The target is a bacteriocin from Enterococcus.

Target sequence: MVQAEVHADTVTDSKNEIRITEQMPRSGGVILDDSGKVIGTTDPSLITDVPLESRGSVHIHRGHWTYGTHSWPVMPIGQKRAWSNFNHYDKFHYATAVVGGRRYTAYADRNMYAYATVVGDSKHTGLAYYGWW

Starting nanobody binder, numbered sequentially along its chain: QVQLQESGGGLVQPGGSLRLSCAASGFTINDYLMNWVRQAPGEGREWVSSIIPNSDSTYYADSVKGRFTIARDNVKNTLYLLMDSLKSDDTAVYYCARFDQDEDFGRLRVSSWGQGTQVTVSS

Structure prediction before any mutation:
Amino acid sequence: MVQAEVHADTVTDSKNEIRITEQMPRSGGVILDDSGKVIGTTDPSLITDVPLESRGSVHIHRGHWTYGTHSWPVMPIGQKRAWSNFNHYDKFHYATAVVGGRRYTAYADRNMYAYATVVGDSKHTGLAYYGWW
Amino acid sequence: QVQLQESGGGLVQPGGSLRLSCAASGFTINDYLMNWVRQAPGEGREWVSSIIPNSDSTYYADSVKGRFTIARDNVKNTLYLLMDSLKSDDTAVYYCARFDQDEDFGRLRVSSWGQGTQVTVSS
């Protein structure tokens, strides 16, 4: 998928009454290019200028999400690792990482990290997602 | 076409038991994240339980842990929720739901759910 901007499952809702299809699971995510720059997101607030160990670290309401990619050259095909680590303090949740056709989803009970990592061909963008019920 | 049909709800006394069923057609339930979700009168929807695709791993809301059991019968293509030690707070419409992952994306979305089955626990 090549989407410059991807919207979260935030279809407009009037209050606490959210249609089950649109609300469950709640989610967000980013698409990262070869250099680890975010080139697509479900919400601009998910992009952080954290220059340290990961490409992004975001405190979302009642949770913490980190994501990133790392690429390294190898003959004949370079490798890329993508990761998504998500902890929702109150809800059952998931994290997903994608590189090309390789995808991994991890699940966790509230207040535990779901850790997803995948390695694939560095030609592909990295994708990182999180969601909760 | 994909269809989910819940059954097994009813009126039960506190402390009683029920087994809900969700007959699935048009897809193989073992290949998808399958869930129970409930909605009590005047409240929003509450996730109850999930069973992981191609796995025996199960997860439960705190409010039902130890009392409810989600199960999958791949031969009958049917999802179950075994409810024990029912309380008045369990009164709700219970929905069976299938979640899909985007083919090119890692996002999970609800793709199908049934009409629901009413569970009433009279105090």

All structures and effects on binding described here are computed, not measured.

Problem: The starting design is the first reference. In its CDR2, S50 rests against target F92, and Y59 against target F92, Y107 and D109. What do the mutations S50E and Y59W do together?

Solution: The variant ranks far lower and cannot be placed reliably on the target. Two larger side chains may crowd target F92, though their effects cannot be separated.

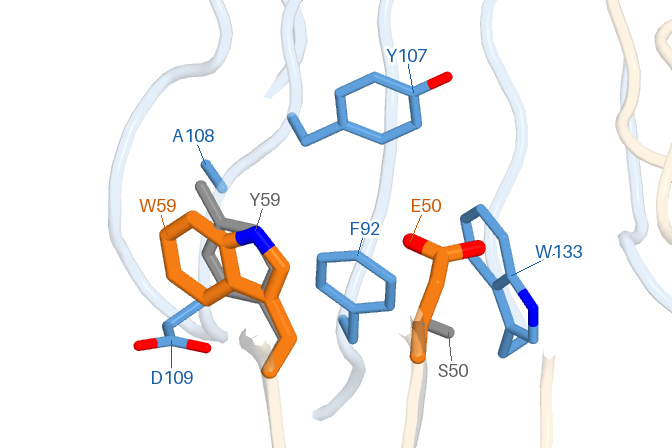
S50E and Y59W overlaid on the reference pose near target F92, Y107 and D109, with old side chains gray, new ones orange and target residues blue. Throughout, dashed lines are the polar contacts of just the one model drawn; the text goes by what most predictions agree on, which may be fewer bonds.

Problem: In CDR3, Q101 hydrogen-bonds to target T96, R103 and T105, while R109 grazes target H7 and M24. How do Q101L and R109I fare?

Solution: Predicted affinity falls, and the new contacts are uncertain. Leucine's side chain cannot make glutamine's hydrogen bonds, which is a plausible part of the cost.

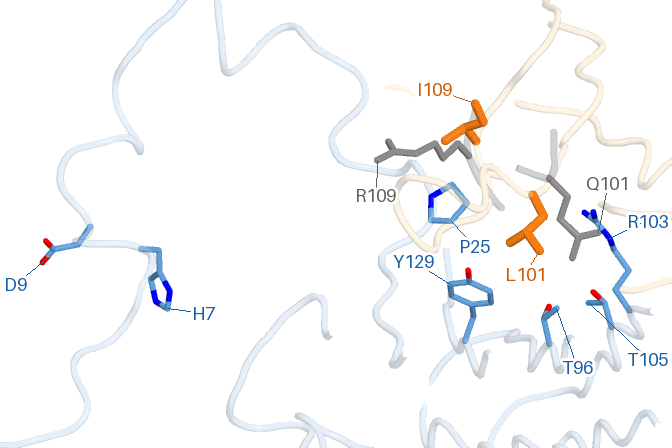
Q101L and R109I with target H7, T96, R103 and T105.

Problem: In CDR1, L33 lies against target Y107 and W133, and N35 just reaches that tryptophan. What follows from L33I with N35R?

Solution: This step is predicted to destabilize the complex greatly, leaving no dependable binding geometry. Isoleucine's different branching may fit the rings poorly, or the long, charged arginine may lack room.

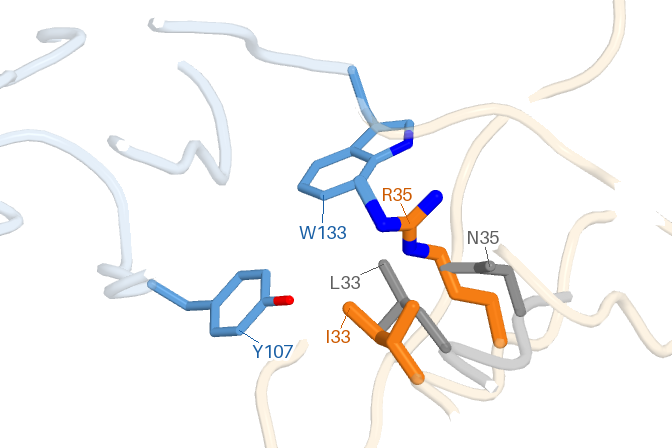
L33I and N35R beside target Y107 and W133.

Problem: In CDR3, the backbone of G106 hydrogen-bonds to target T96, and R107 leans on target S27. What happens with G106L and R107I?

Solution: The pair is inferior by the score, with no clear placement. A side chain at binder position 106 could obstruct the backbone's approach, although losing the arginine may also matter.

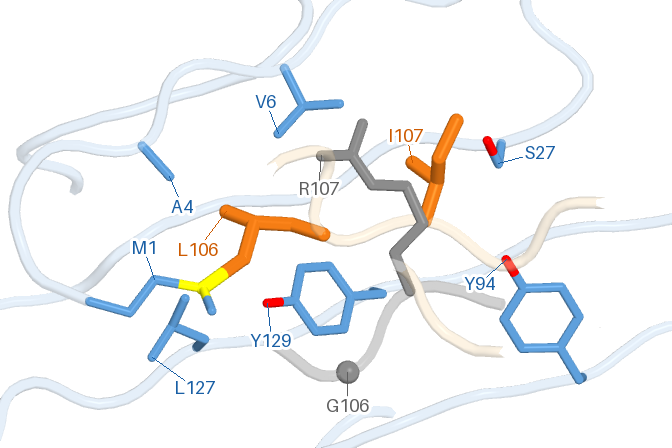
G106L and R107I among target S27, Y94, L127 and Y129.

Problem: What if the same binder glycine, bonded to target T96, is mutated alone, as G106H?

Solution: Predicted affinity falls steeply, and the interface is unresolved. Together with the previous step, this suggests that the loop needs glycine's small size or backbone freedom here.

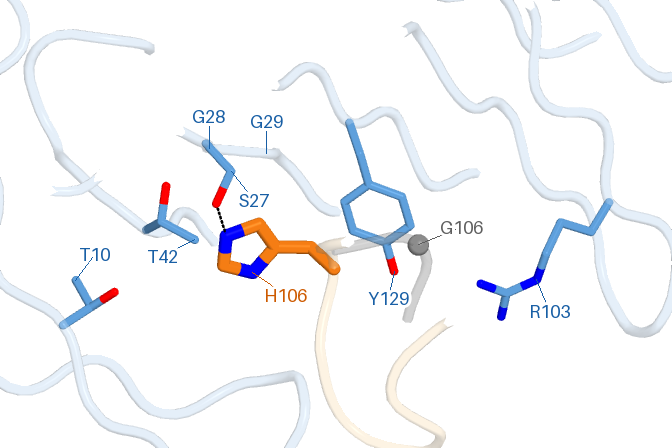
G106H with target S27, G28, R103 and Y129.

Problem: Binder S50 touches target F92. How does S50R compare with the reference?

Solution: It ranks lower. No trustworthy contacts emerge, but a small, neutral side chain probably suits the space beside that ring better than a long, charged one.

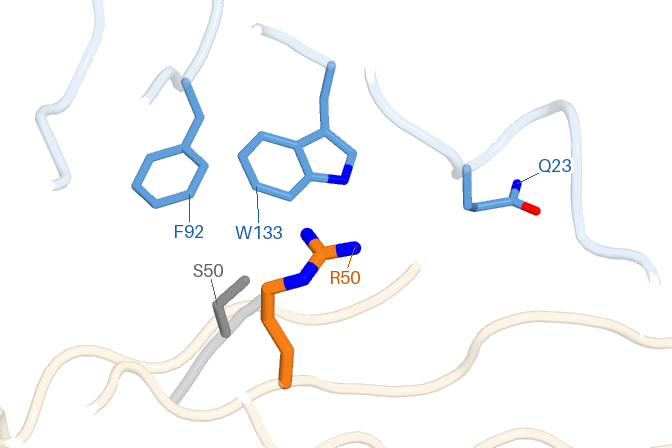
S50R near target Q23, F92 and W133.

Problem: Binder Y59 covers target F92, Y107 and D109, and F99 in CDR3 meets target P25 and W133. What is the effect of Y59N with F99Y?

Solution: The combination is predicted to be harmful, and its position on the target is doubtful. Asparagine gives up an aromatic surface, while tyrosine brings a hydroxyl to a largely nonpolar contact. Either could be responsible.

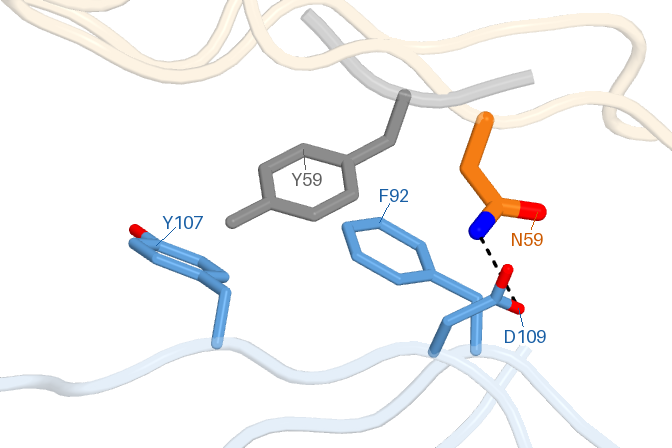
Y59N with target F92, Y107 and D109.

Problem: In CDR3, R109 lightly contacts target H7 and M24, and V110 sits against that methionine. Where do R109A and V110T rank?

Solution: They rank lower than the reference. Without a reliable model of this complex, the modest original contacts do not explain why.

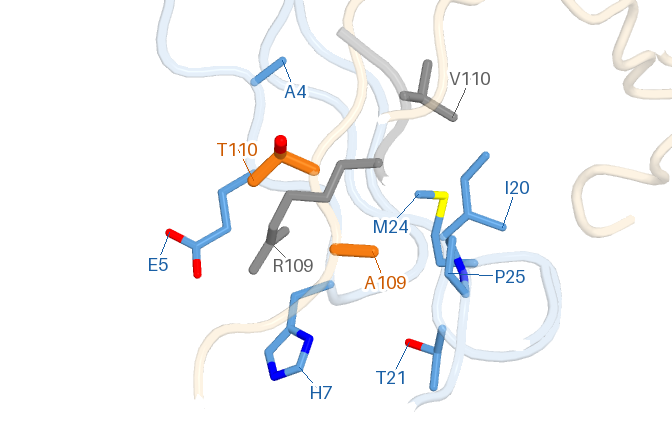
R109A and V110T near target E5, H7, M24 and P25.

Problem: In CDR3, F105 nestles against target I31, L127 and Y129. What does F105D do?

Solution: It is predicted to stabilize the complex, and the variant becomes the reference. The binder shifts, and the aspartate only brushes target Y129. Losing hydrophobic contacts does not explain a gain, but a polar residue may let the loop settle more favorably.

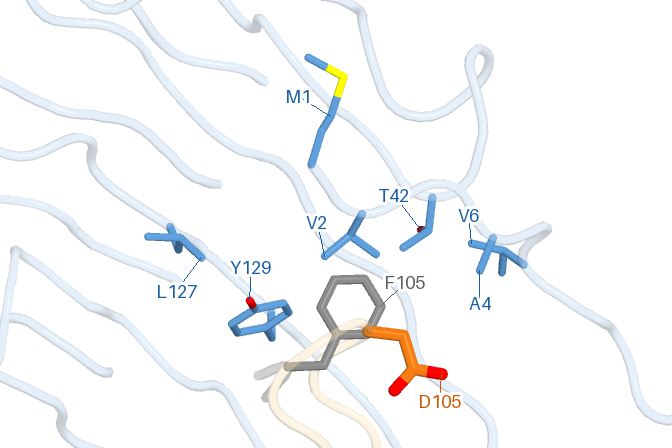
F105D with target V2, V6, L127 and Y129.

Problem: With F105D carried forward, binder L33 still touches target Y107 and W133, and binder Y59 spans target F92, Y107, A108 and D109. How do L33V and Y59K fare?

Solution: This variant is far inferior by the score and has no well-defined pose. Shortening the leucine and replacing the tyrosine ring may each weaken packing on the target's aromatic patch.

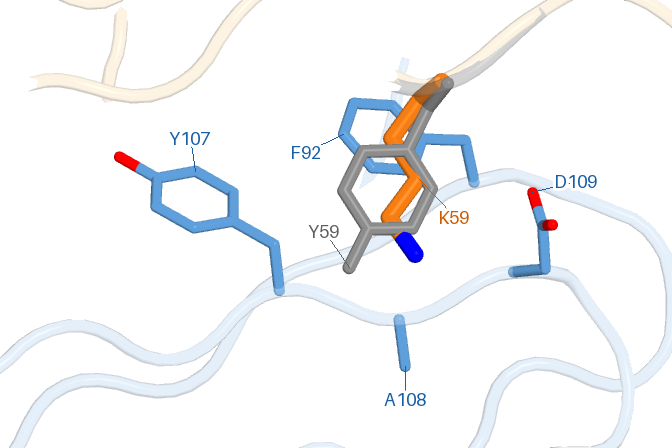
Y59K overlaid on the reference pose beside target F92, Y107, A108 and D109.

Problem: Binder S50 contacts target F92, and binder D105 skims target Y129. What comes of S50K with D105N?

Solution: Predicted affinity drops sharply, and the new contacts cannot be assigned. Lysine fits the pattern of long, charged residues faring poorly at binder position 50, but D105N may contribute.

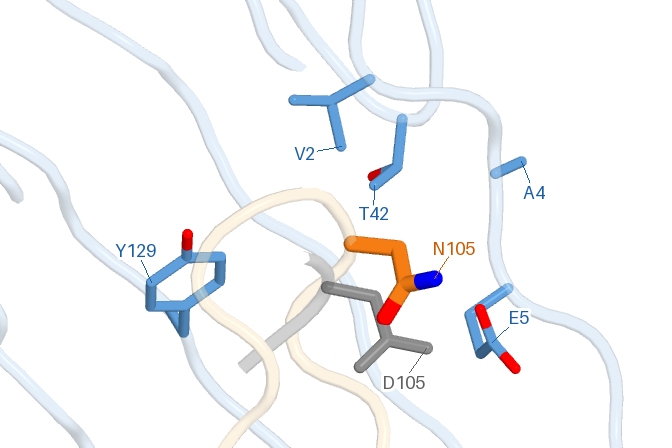
D105N near target V2, E5, T42 and Y129.

Problem: In the current reference, neither S57 in CDR2 nor V110 in CDR3 keeps a consistent contact with the target. What do S57N and V110A do?

Solution: The pair ranks higher, and both mutations join the reference. The binder shifts again, yet neither new residue engages the target steadily. Direct contacts do not explain the gain, and neither mutation can be credited alone.

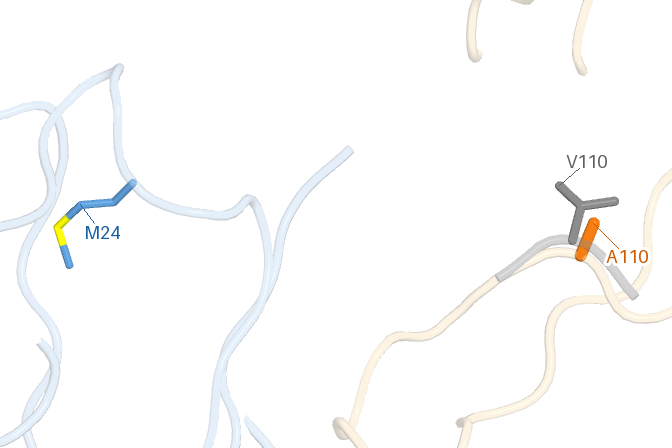
V110A with target M24.

Problem: Binder L33 lies on target Y107 and W133. Binder Q101 now hydrogen-bonds to target T96 and R103, also resting against the threonine. What happens with L33E and Q101R?

Solution: The step is predicted to be very harmful, and no convincing arrangement emerges. Glutamate would put a charge in a hydrophobic contact, and arginine could be repelled by target R103.

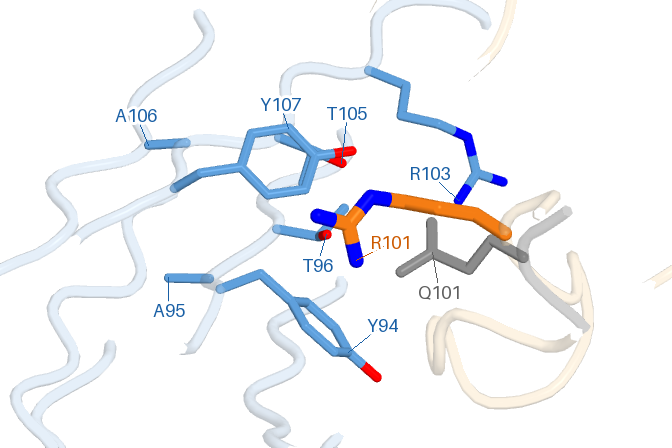
Q101R overlaid on the reference pose near target T96, R103 and T105.

Problem: In CDR3, E103 forms a salt bridge with target R103 and a backbone hydrogen bond to target Y129. How does E103D fare alongside L33R, which replaces the leucine on target Y107 and W133?

Solution: The variant ranks far lower, with its placement uncertain. Every step that alters binder L33 has fared badly, so lost leucine packing is a reasonable suspect, though it has never been changed alone.

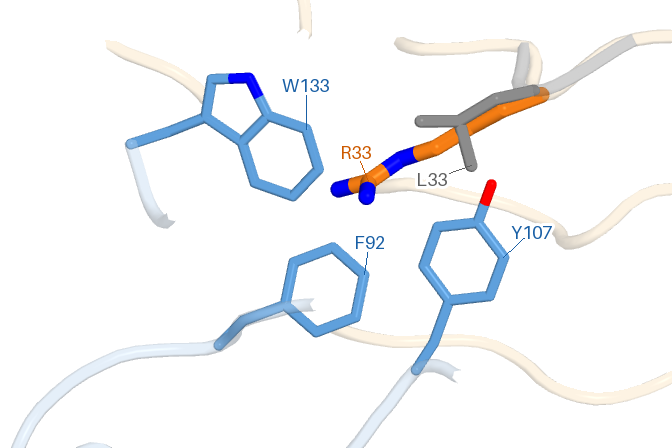
L33R overlaid on the reference pose beside target F92, Y107 and W133.

Problem: Binder N35 now has no persistent target contact, and binder E103 still bonds to target R103 and Y129. What results from N35S with E103D?

Solution: Predicted affinity rises greatly, and both mutations are kept. Binder S35 makes no steady contact, and D103 only grazes target R103. The gains appear elsewhere in CDR3: Q101 packs against target R103, the D102 backbone hydrogen-bonds to it, and R107 forms a salt bridge with target E5. The shorter side chains may let the loop seat better, though their shares are unknown. The result also points to L33R as the likelier liability in the previous step.

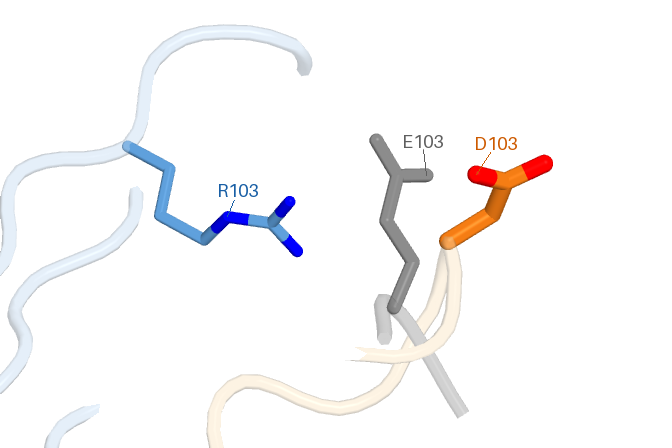
Binder mutation E103D with target R103.

The best design overall carries N35S, S57N, E103D, F105D and V110A, and ranks far higher than the starting design.

Final sequence: QVQLQESGGGLVQPGGSLRLSCAASGFTINDYLMSWVRQAPGEGREWVSSIIPNSDNTYYADSVKGRFTIARDNVKNTLYLLMDSLKSDDTAVYYCARFDQDDDDGRLRASSWGQGTQVTVSS

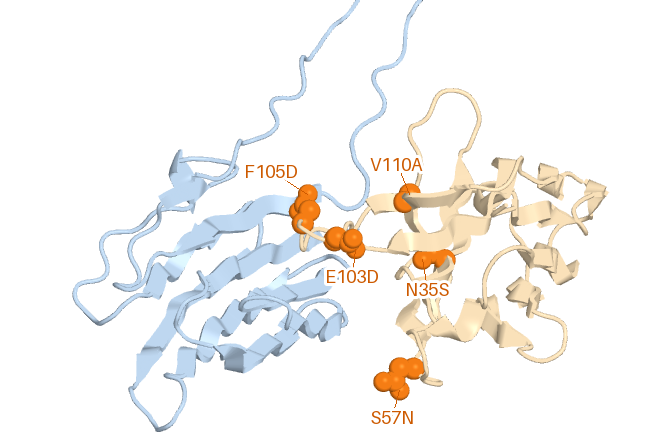
The final complex, with the target pale blue, the binder pale orange and side chains that differ from the start as orange spheres.

The predictions favor a binder that covers target F92, Y94, Y107 and W133 with hydrophobic and aromatic side chains. Binder L33, W47, I52, Y59, F99 and L108 do this, with a small S50 beside target F92, while binder V37, W47 and F99 meet target M24.

Along the target's strands, they favor hydrogen bonds: binder Q101 reaches target T96, R103 and T105, and the backbones of binder D102, G106 and L108 bond to target R103, T96 and Y94, respectively. Salt bridges complete the modelled interface, joining binder D62 to target R110, binder K65 to target D109, and binder R107 and R109 to target E5.

In the binder, the predictions disfavor bulk at position 106 and long, charged residues at 50. Replacing L33, Y59 or Q101 also looks costly, although that evidence comes only from paired mutations. Aspartate is preferred to phenylalanine at 105, and all the retained mutations end up with little or no target contact, which suggests preserving the central contacts and varying the residues around them.